# A nanobody against bacterial holo-[acyl-carrier-protein] synthase

A tryptophan flanked by arginines marks the helical site that this nanobody was modelled against, on bacterial holo-[acyl-carrier-protein] synthase. All structures and binding outcomes here came from computation, and none was measured.

Target sequence: MIEAVGVDIADVERIRKALDRWGDRFVERTFSRRESEYCRKHRDEAVRFAARFAAKEAFVKCMGSARGIPWNEIELVNDRSGKPRIELSETIRAKLQSRKVRRVHVSVSHTAHHAVAFVVFET

Starting nanobody: QVQLQESGGGLVQAGGSLRLSCAASGTLSGPVVMGWYRQAPGKERELVAGILDERMIEYADSVKSRFTISRDNAKNTVYLQMNSLKPEDTAVYYCAAERVGKAEPPYWGQGTQVTVSS

Co-folded model of the target and the binder:
């Protein structure tokens, strides 16, 4: 059963401006080391950062509150087939278990200008 | 959603000091810059200082070296230490919170008056 749905659209140019203005401190507060290392391997890192930003925002919308949810503990990673999935810290995973959420689904798409992420909590 | 409450404004002599406080209640998602803006009569609201975390700080040129912004994450409070005050610093000072990476307008406090007499 669907427990929650969240969607977000991230503006790539605003992410690029945040990266330019705040540098590594923005990255460290917002993304995991694994995420930032992946994004920085590509020429237009801002698009890949924007996709992860959108996924985290969509996830938080499913949670219904940002309280006690560090964004760098919500990871967007790709499996071997290139399919995105969300990985969570033990603390955040425990919050999902208390809501009887067994699976978190994510889908991501982007253009040069926007990234969209869609997240579903399944019981 | 966040609510911001400023305090510490008042009347002070030129050359004096004041410390403004901004207490935040509620939570914003993702990275947040907190800061101070000011608006003098007949002028537009302008950035004074902003802070993302303890080391990522920006200041307007007009207040550099005289003003210091700081943040106490445990109290969810941002401070503005204002030294060597000038009559030109007279304004309503507003606390602001802005999500980084979003096209959303800042959340604003109600403002606190700072008046510097010559």
């Amino acid at each position: 059963m669907i427990e929650a749905v969240g969607v977000d659209i991230a503006d790539v140019e605003r992410i690029r401006k945040a990266l330019d203005r705040w540098g590594d401190r923005f990255v460290e507060r917002t993304f995991s080391r694994r995420e930032s290392e992946y994004c920085r391997k590509h020429r237009d890192e801002a698009v890949r950062f924007a996709a992860r930003f959108a996924a985290k925002e969509a996830f938080v919308k499913c949670m219904g509150s940002a309280r006690g949810i560090p964004w760098n503990e919500i990871e967007l990673v790709n499996d071997r087939s290139g399919k995105p999935r969300i990985e969570l810290s033990e603390t955040i995973r425990a919050k999902l278990q208390s809501r009887k959420v067994r699976r978190v689904h994510v889908s991501v798409s982007h253009t040069a200008h926007h990234a969209v992420a869609f997240v579903v909590f399944e019981t | 959603q966040v609510q911001l409450q400023e305090s510490g404004g008042g009347l002070v002599q030129a050359g004096g000091s004041l410390r403004l406080s901004c207490a935040a209640s509620g939570t914003l998602s993702g990275p947040v810059v907190m800061g101070w803006y000011r608006q003098a009569p007949g002028k537009e609201r302008e950035l004074v200082a902003g802070i993302l975390d303890e080391r990522m700080i920006e200041y307007a040129d007009s207040v550099k070296s005289r003003f210091t912004i700081s943040r106490d994450n445990a109290k969810n409070t941002v401070y503005l230490q204002m030294n060597s005050l000038k009559p030109e610093d007279t304004a309503v000072y507003y606390c602001a919170a802005e999500r980084v990476g979003k096209a959303e307008p800042p959340y604003w406090g109600q403002g606190t008056q700072v008046t510097v007499s010559s």

Numbering runs sequentially along each chain, not by an antibody scheme. At the start, the binder's CDR2 lay against target Trp22, Arg21 and Arg25, CDR1 reached Thr30 and Trp71, and CDR3 extended toward Arg14, Phe53 and Asp8. Each design made one change to the baseline, meaning the best design up to that point.

## The CDR1 and CDR3 edges

S29F left predicted binding about the same. Binder Ser29 had hydrogen-bonded to target Glu57 and Trp71, whereas the phenylalanine rested against Glu57, Val60 and Lys61. Nonpolar contact may have offset the lost bonds, and the serine stayed.

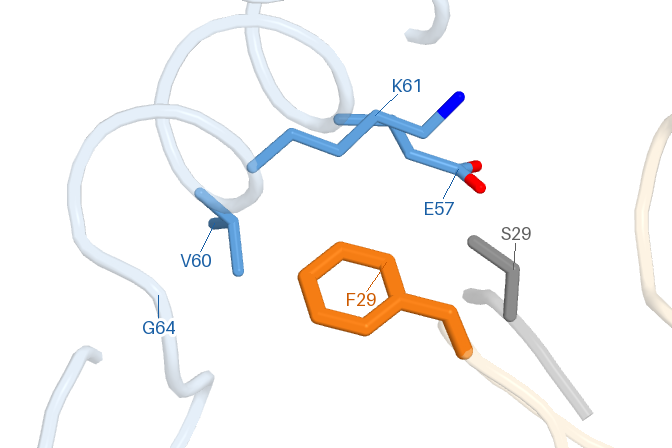
S29F near target Glu57, Val60 and Lys61, with the old binder laid onto the new pose, the old side chain gray, the new one orange and target residues blue. The close-ups each come from a single predicted structure, whose polar contacts are dashed; the text counts only contacts that most of the models share.

A103V also made no real difference to the prediction. Valine touched target Arg14 just as alanine had, so its extra carbons apparently found little to do. Binder Glu104 no longer sat near the like-charged target Glu57, but the change was not kept.

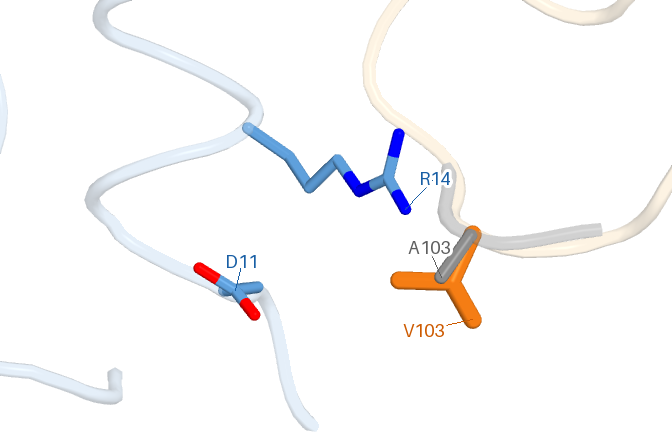
A103V beside target Asp11 and Arg14.

## CDR2 along Arg25, Arg29 and Thr30

With R55D, the design was neither a better nor a poorer predicted binder. Binder Arg55 had placed a positive charge near target Arg25, and aspartate turned that into a salt bridge. Water may have screened this pairing enough to blunt its value, and the baseline stood.

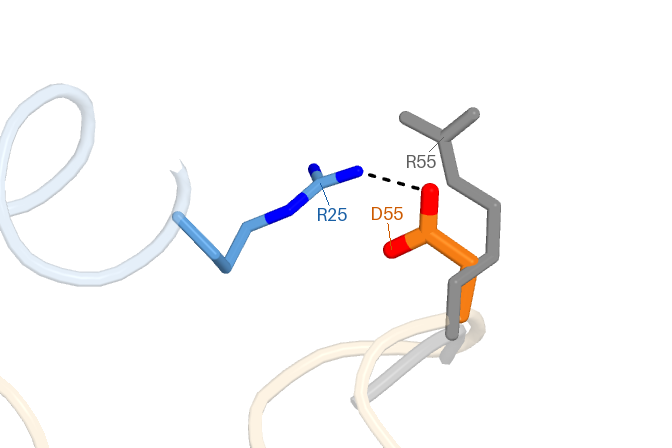
R55D next to target Arg25.

D53Y gave a better predicted binder and became the baseline. Binder Asp53 had formed a salt bridge with target Arg25. The tyrosine instead lay against Arg29 and hydrogen-bonded to Thr30, a plausible fit for a flat ring with a polar tip.

The pose shifted too. Binder Met56 gained target Phe26 and Arg29, and binder Val100 gained Phe53, while binder Ser29 left Trp71 and Pro31 left Phe26. The same Met56 and Val100 gains had appeared with S29F to no benefit, which suggested that the tyrosine's own contacts mattered.

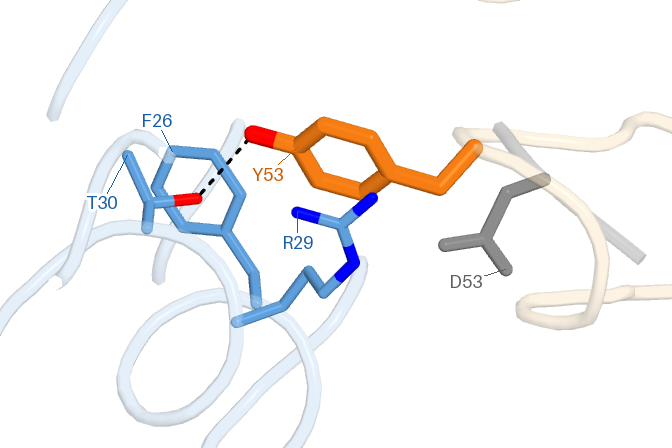
D53Y with target Phe26, Arg29 and Thr30, the old binder laid onto the new pose.

## The surface around Thr30 and Trp71

P31Y produced a poorer predicted binder and was dropped. Binder Pro31 had sat against target Phe53 and Trp71. Tyrosine kept both, added Phe26, and hydrogen-bonded to Thr30 and, through its backbone, to Glu57. However, binder Tyr53 lost its bond to Thr30, and binder Ser29 and Arg99 lost theirs to Glu57. The large ring seemed to win its contacts at its neighbours' expense.

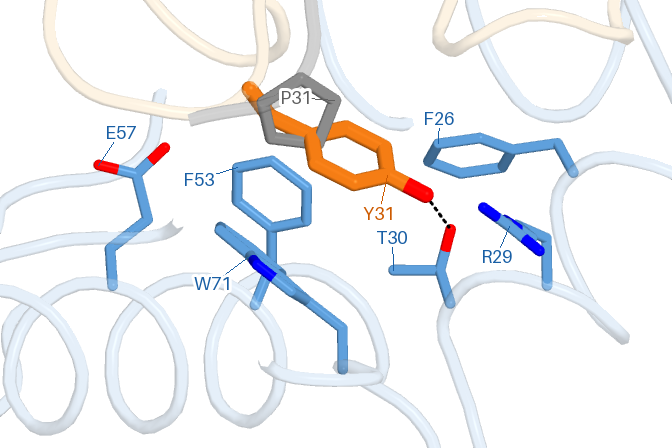
P31Y among target Phe26, Thr30, Phe53, Glu57 and Trp71.

Y53T was a poorer predicted binder as well. Threonine only grazed target Arg29 and made no bond to Thr30, while binder Met56 lost Phe26 and Arg29. Several starting CDR1 contacts returned. A hydroxyl on a short side chain apparently could not replace the tyrosine, which was retained.

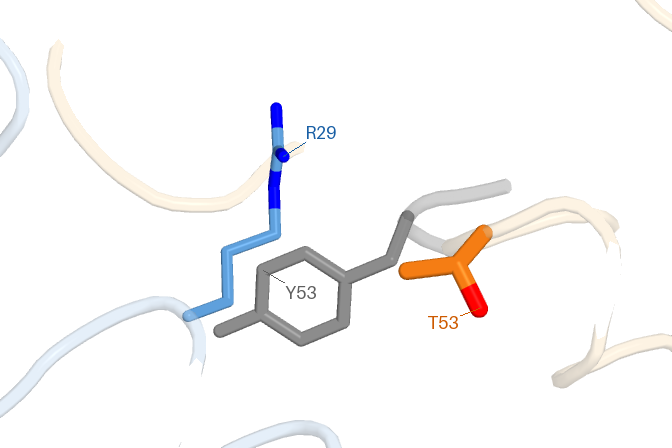
Y53T near target Arg29, with the old binder laid onto the new pose.

## The Arg21 and Trp22 patch

E58M left the prediction essentially level and was not adopted. Binder Glu58 had touched target Arg21 and Trp22 and formed a salt bridge with the arginine. Methionine kept the contact without the charge, suggesting that this bridge was dispensable or that nonpolar contact made up for it.

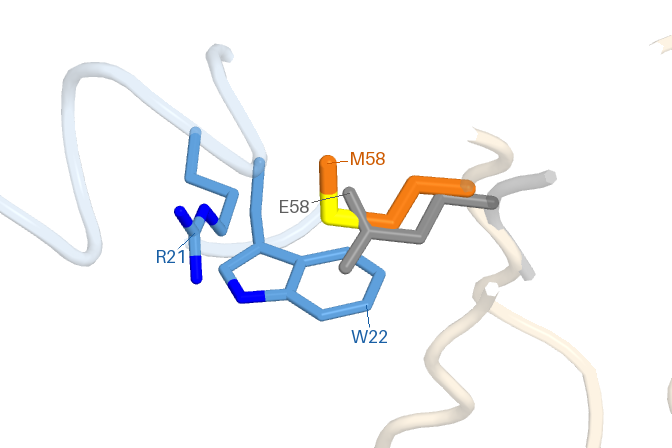
E58M against target Arg21 and Trp22.

L52W made a far poorer predicted binder and was discarded. Binder Leu52 had nestled against target Trp22 and Phe26. With tryptophan, the complex could not be modelled reliably, so its contacts could not be read. The likeliest explanation was too much bulk at the centre of the interface.

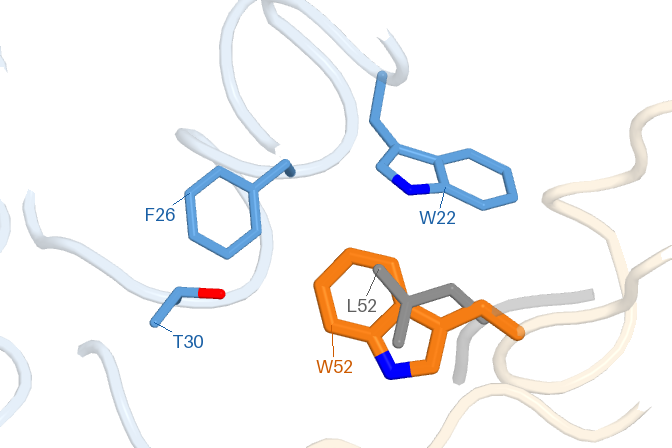
L52W with target Trp22, Phe26 and Thr30.

After G50E, predicted binding was much as before. Binder Gly50 had only skimmed target Trp22, and glutamate reached out to form a salt bridge with Arg21. That arginine already had binder Glu58 as a partner, so another acid may have added little. The glycine stayed.

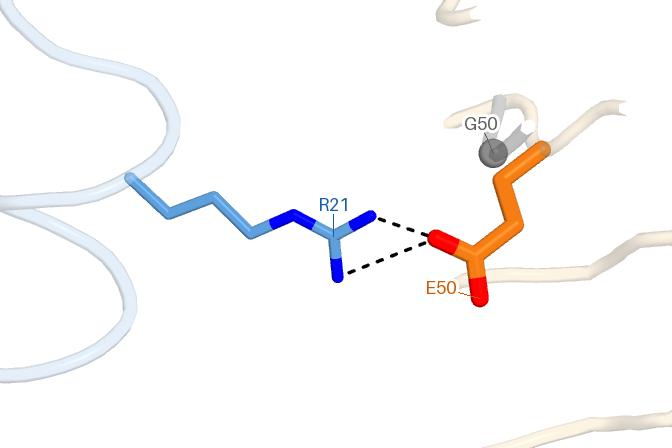
G50E beside target Arg21.

## CDR1 against Phe53 and Trp71

P31F yielded a far poorer predicted binder, so the proline remained. Phenylalanine kept the proline's contacts with target Phe53 and Trp71 and added Thr30. The hydrogen bonds from binder Tyr53 to Thr30, Ser29 to Glu57 and the Lys102 backbone to Arg14 disappeared. Both aromatic rings at position 31 had thus cost Tyr53 its bond, pointing to crowding. Phenylalanine perhaps fared worse because it had no hydroxyl to offer Thr30 in return.

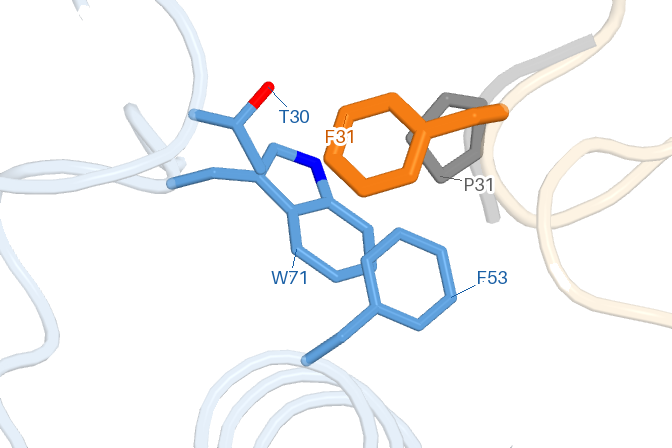
P31F among target Thr30, Phe53 and Trp71.

## The flanks of CDR2

G50S had no appreciable effect on predicted binding and was set aside. Unlike the glycine, serine hydrogen-bonded to target Arg21, and the backbone of binder Arg55 gained a bond to Arg25. As with glutamate, there seemed to be room for the side chain but little reward.

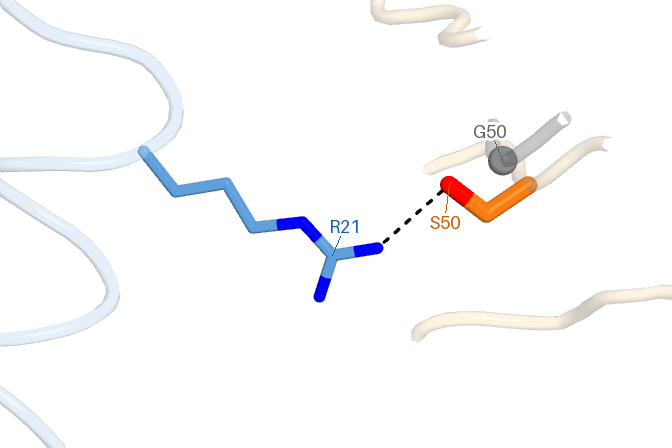
G50S beside target Arg21.

I57T made a better predicted binder and was carried forward as the baseline. Binder Ile57 had made only glancing contact with target Trp22 and Arg25. With threonine, the backbone at this position hydrogen-bonded to Arg25, and the backbone of binder Glu104 gained a bond to Arg14. Since both came from the main chain, the smaller, more polar residue may have helped indirectly, by letting the loops settle.

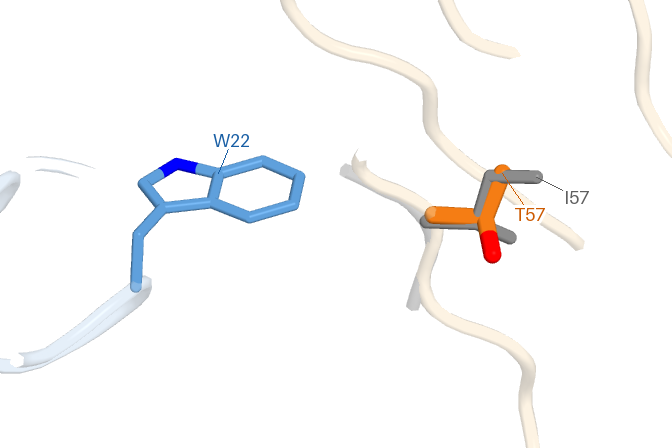
I57T near target Trp22.

## CDR3 between Phe26, Phe53 and Asp11

The V100A design was a poorer predicted binder and was not kept. Binder Val100 had bridged target Phe26 and Phe53, which alanine could scarcely reach. Binder Pro31 and Lys102 picked up contacts with those rings, but Gly101 and Ala103 lost target Asp11, and Thr57 lost its bond to Arg25. Valine's branched side chain probably filled this hydrophobic space and positioned the loop.

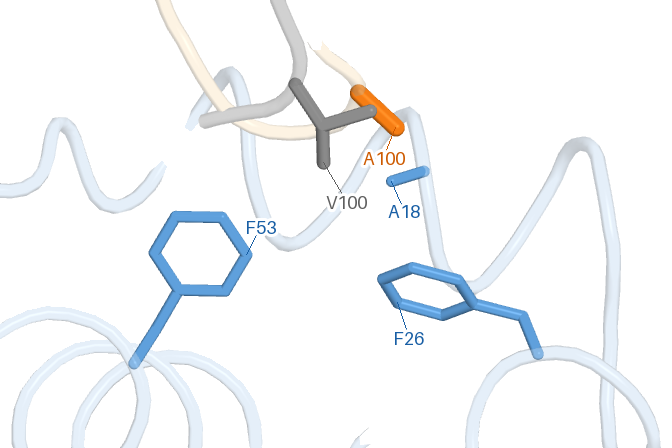
V100A with target Ala18, Phe26 and Phe53.

G101P resulted in a far poorer predicted binder, and the glycine was retained. Binder Gly101 had made a backbone-to-backbone hydrogen bond with target Asp11. Proline, which has no amide hydrogen and restricts the backbone, lost that bond and pressed against Arg14, Ile15 and Phe53 instead. Binder Val100 also lost Phe53, Glu98 its salt bridge to Arg14, and Thr57 its bond to Arg25. The loop appeared to need the glycine's backbone geometry more than added contact.

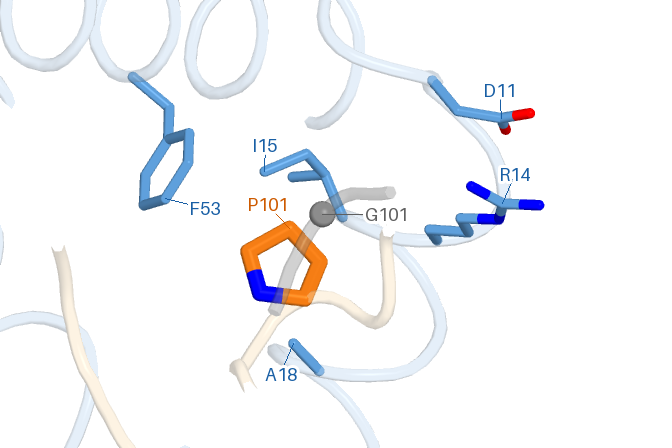
G101P among target Asp11, Arg14, Ile15, Ala18 and Phe53.

## The CDR1 edge near Lys61

S29F, tried on this newer baseline, again left predicted binding about level and was not adopted. The serine's hydrogen bond to target Glu57 gave way to ring contacts with Lys61 and Gly64, and binder Glu104 lost its bond to Arg14. This edge seemed indifferent between the two side chains.

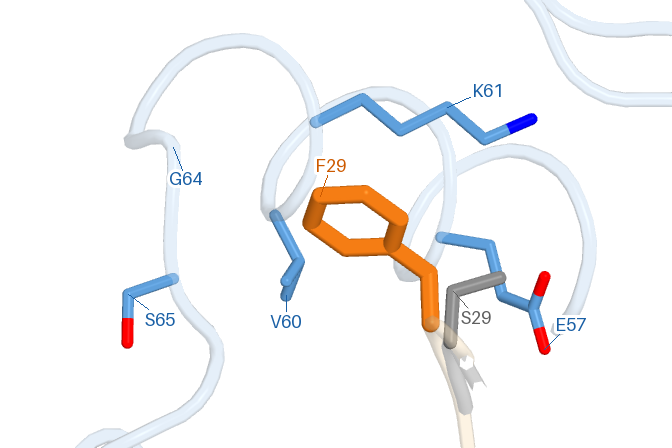
S29F near target Glu57, Val60, Lys61, Gly64 and Ser65.

## CDR2 facing Arg21

E58D gave a better predicted binder and became the baseline. Like the glutamate, aspartate formed a salt bridge with target Arg21 and touched Trp22, while binder Ser29 lost its bond to Glu57. These contacts did not explain the gain, although a shorter acid might give up less flexibility on binding.

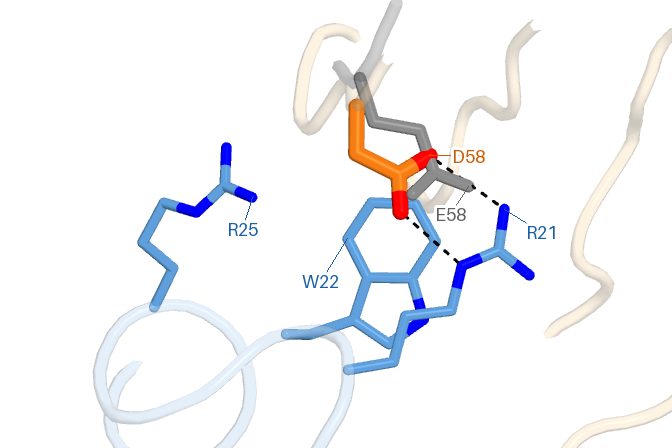
E58D with target Arg21, Trp22 and Arg25.

With G50Y, the design became a far poorer predicted binder, and the baseline held. Tyrosine leaned on target Arg21, which the glycine had hardly reached. Binder Ser29 regained its bond to Glu57, but Asp58 lost Trp22, Thr57 its bond to Arg25, and Lys102 a salt bridge to Glu57. Since serine and glutamate had been tolerated on earlier baselines, the rigid ring's bulk was the probable cause.

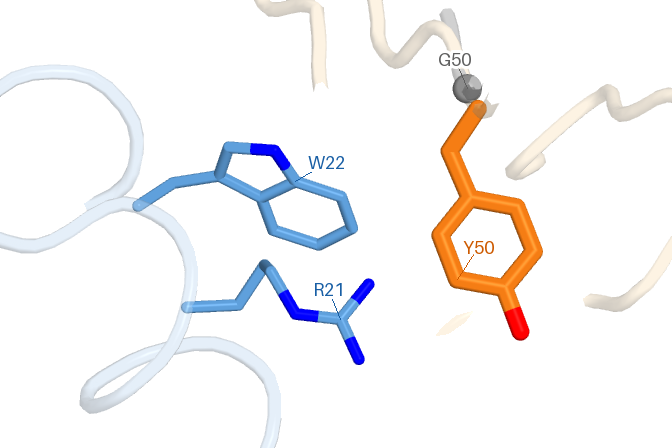
G50Y beside target Arg21 and Trp22.

## The whole interface

The best design was D53Y+I57T+E58D, a far better predicted binder than the start, with a confidently modelled interface.

Final nanobody: QVQLQESGGGLVQAGGSLRLSCAASGTLSGPVVMGWYRQAPGKERELVAGILYERMTDYADSVKSRFTISRDNAKNTVYLQMNSLKPEDTAVYYCAAERVGKAEPPYWGQGTQVTVSS

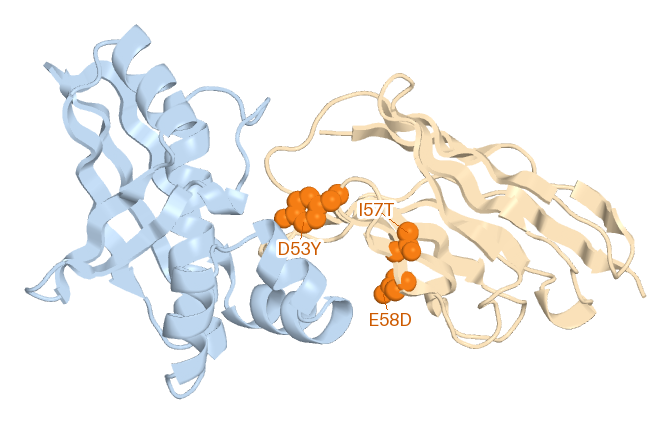
The final complex, with the target pale blue, the binder pale orange and side chains that differ from the start as orange spheres.

The predictions favored a hydrophobic core of moderately sized side chains. Binder Val33, Leu52 and Met56 covered target Trp22, Val100 spanned Phe26 and Phe53, and compact Pro31 met Phe53 and Trp71. Beside that core, they favored tyrosine at binder position 53 for target Arg29 and Thr30, threonine at 57 with its backbone bonded to Arg25, and a short acid at 58 facing Arg21 and Trp22.

In CDR3, they favored keeping Gly101 against the backbone of target Asp11. Binder Glu98 paired with target Arg14, Arg99 with Glu57, and Lys102 with Asp8 and Glu57, though none of these charged binder residues was varied.

The predictions disfavored aromatic bulk at binder positions 31, 50 and 52, proline at 101, and shrinking Tyr53 or Val100. New salt bridges from positions 50 and 55, and larger side chains at 29 and 103, brought no predicted gain.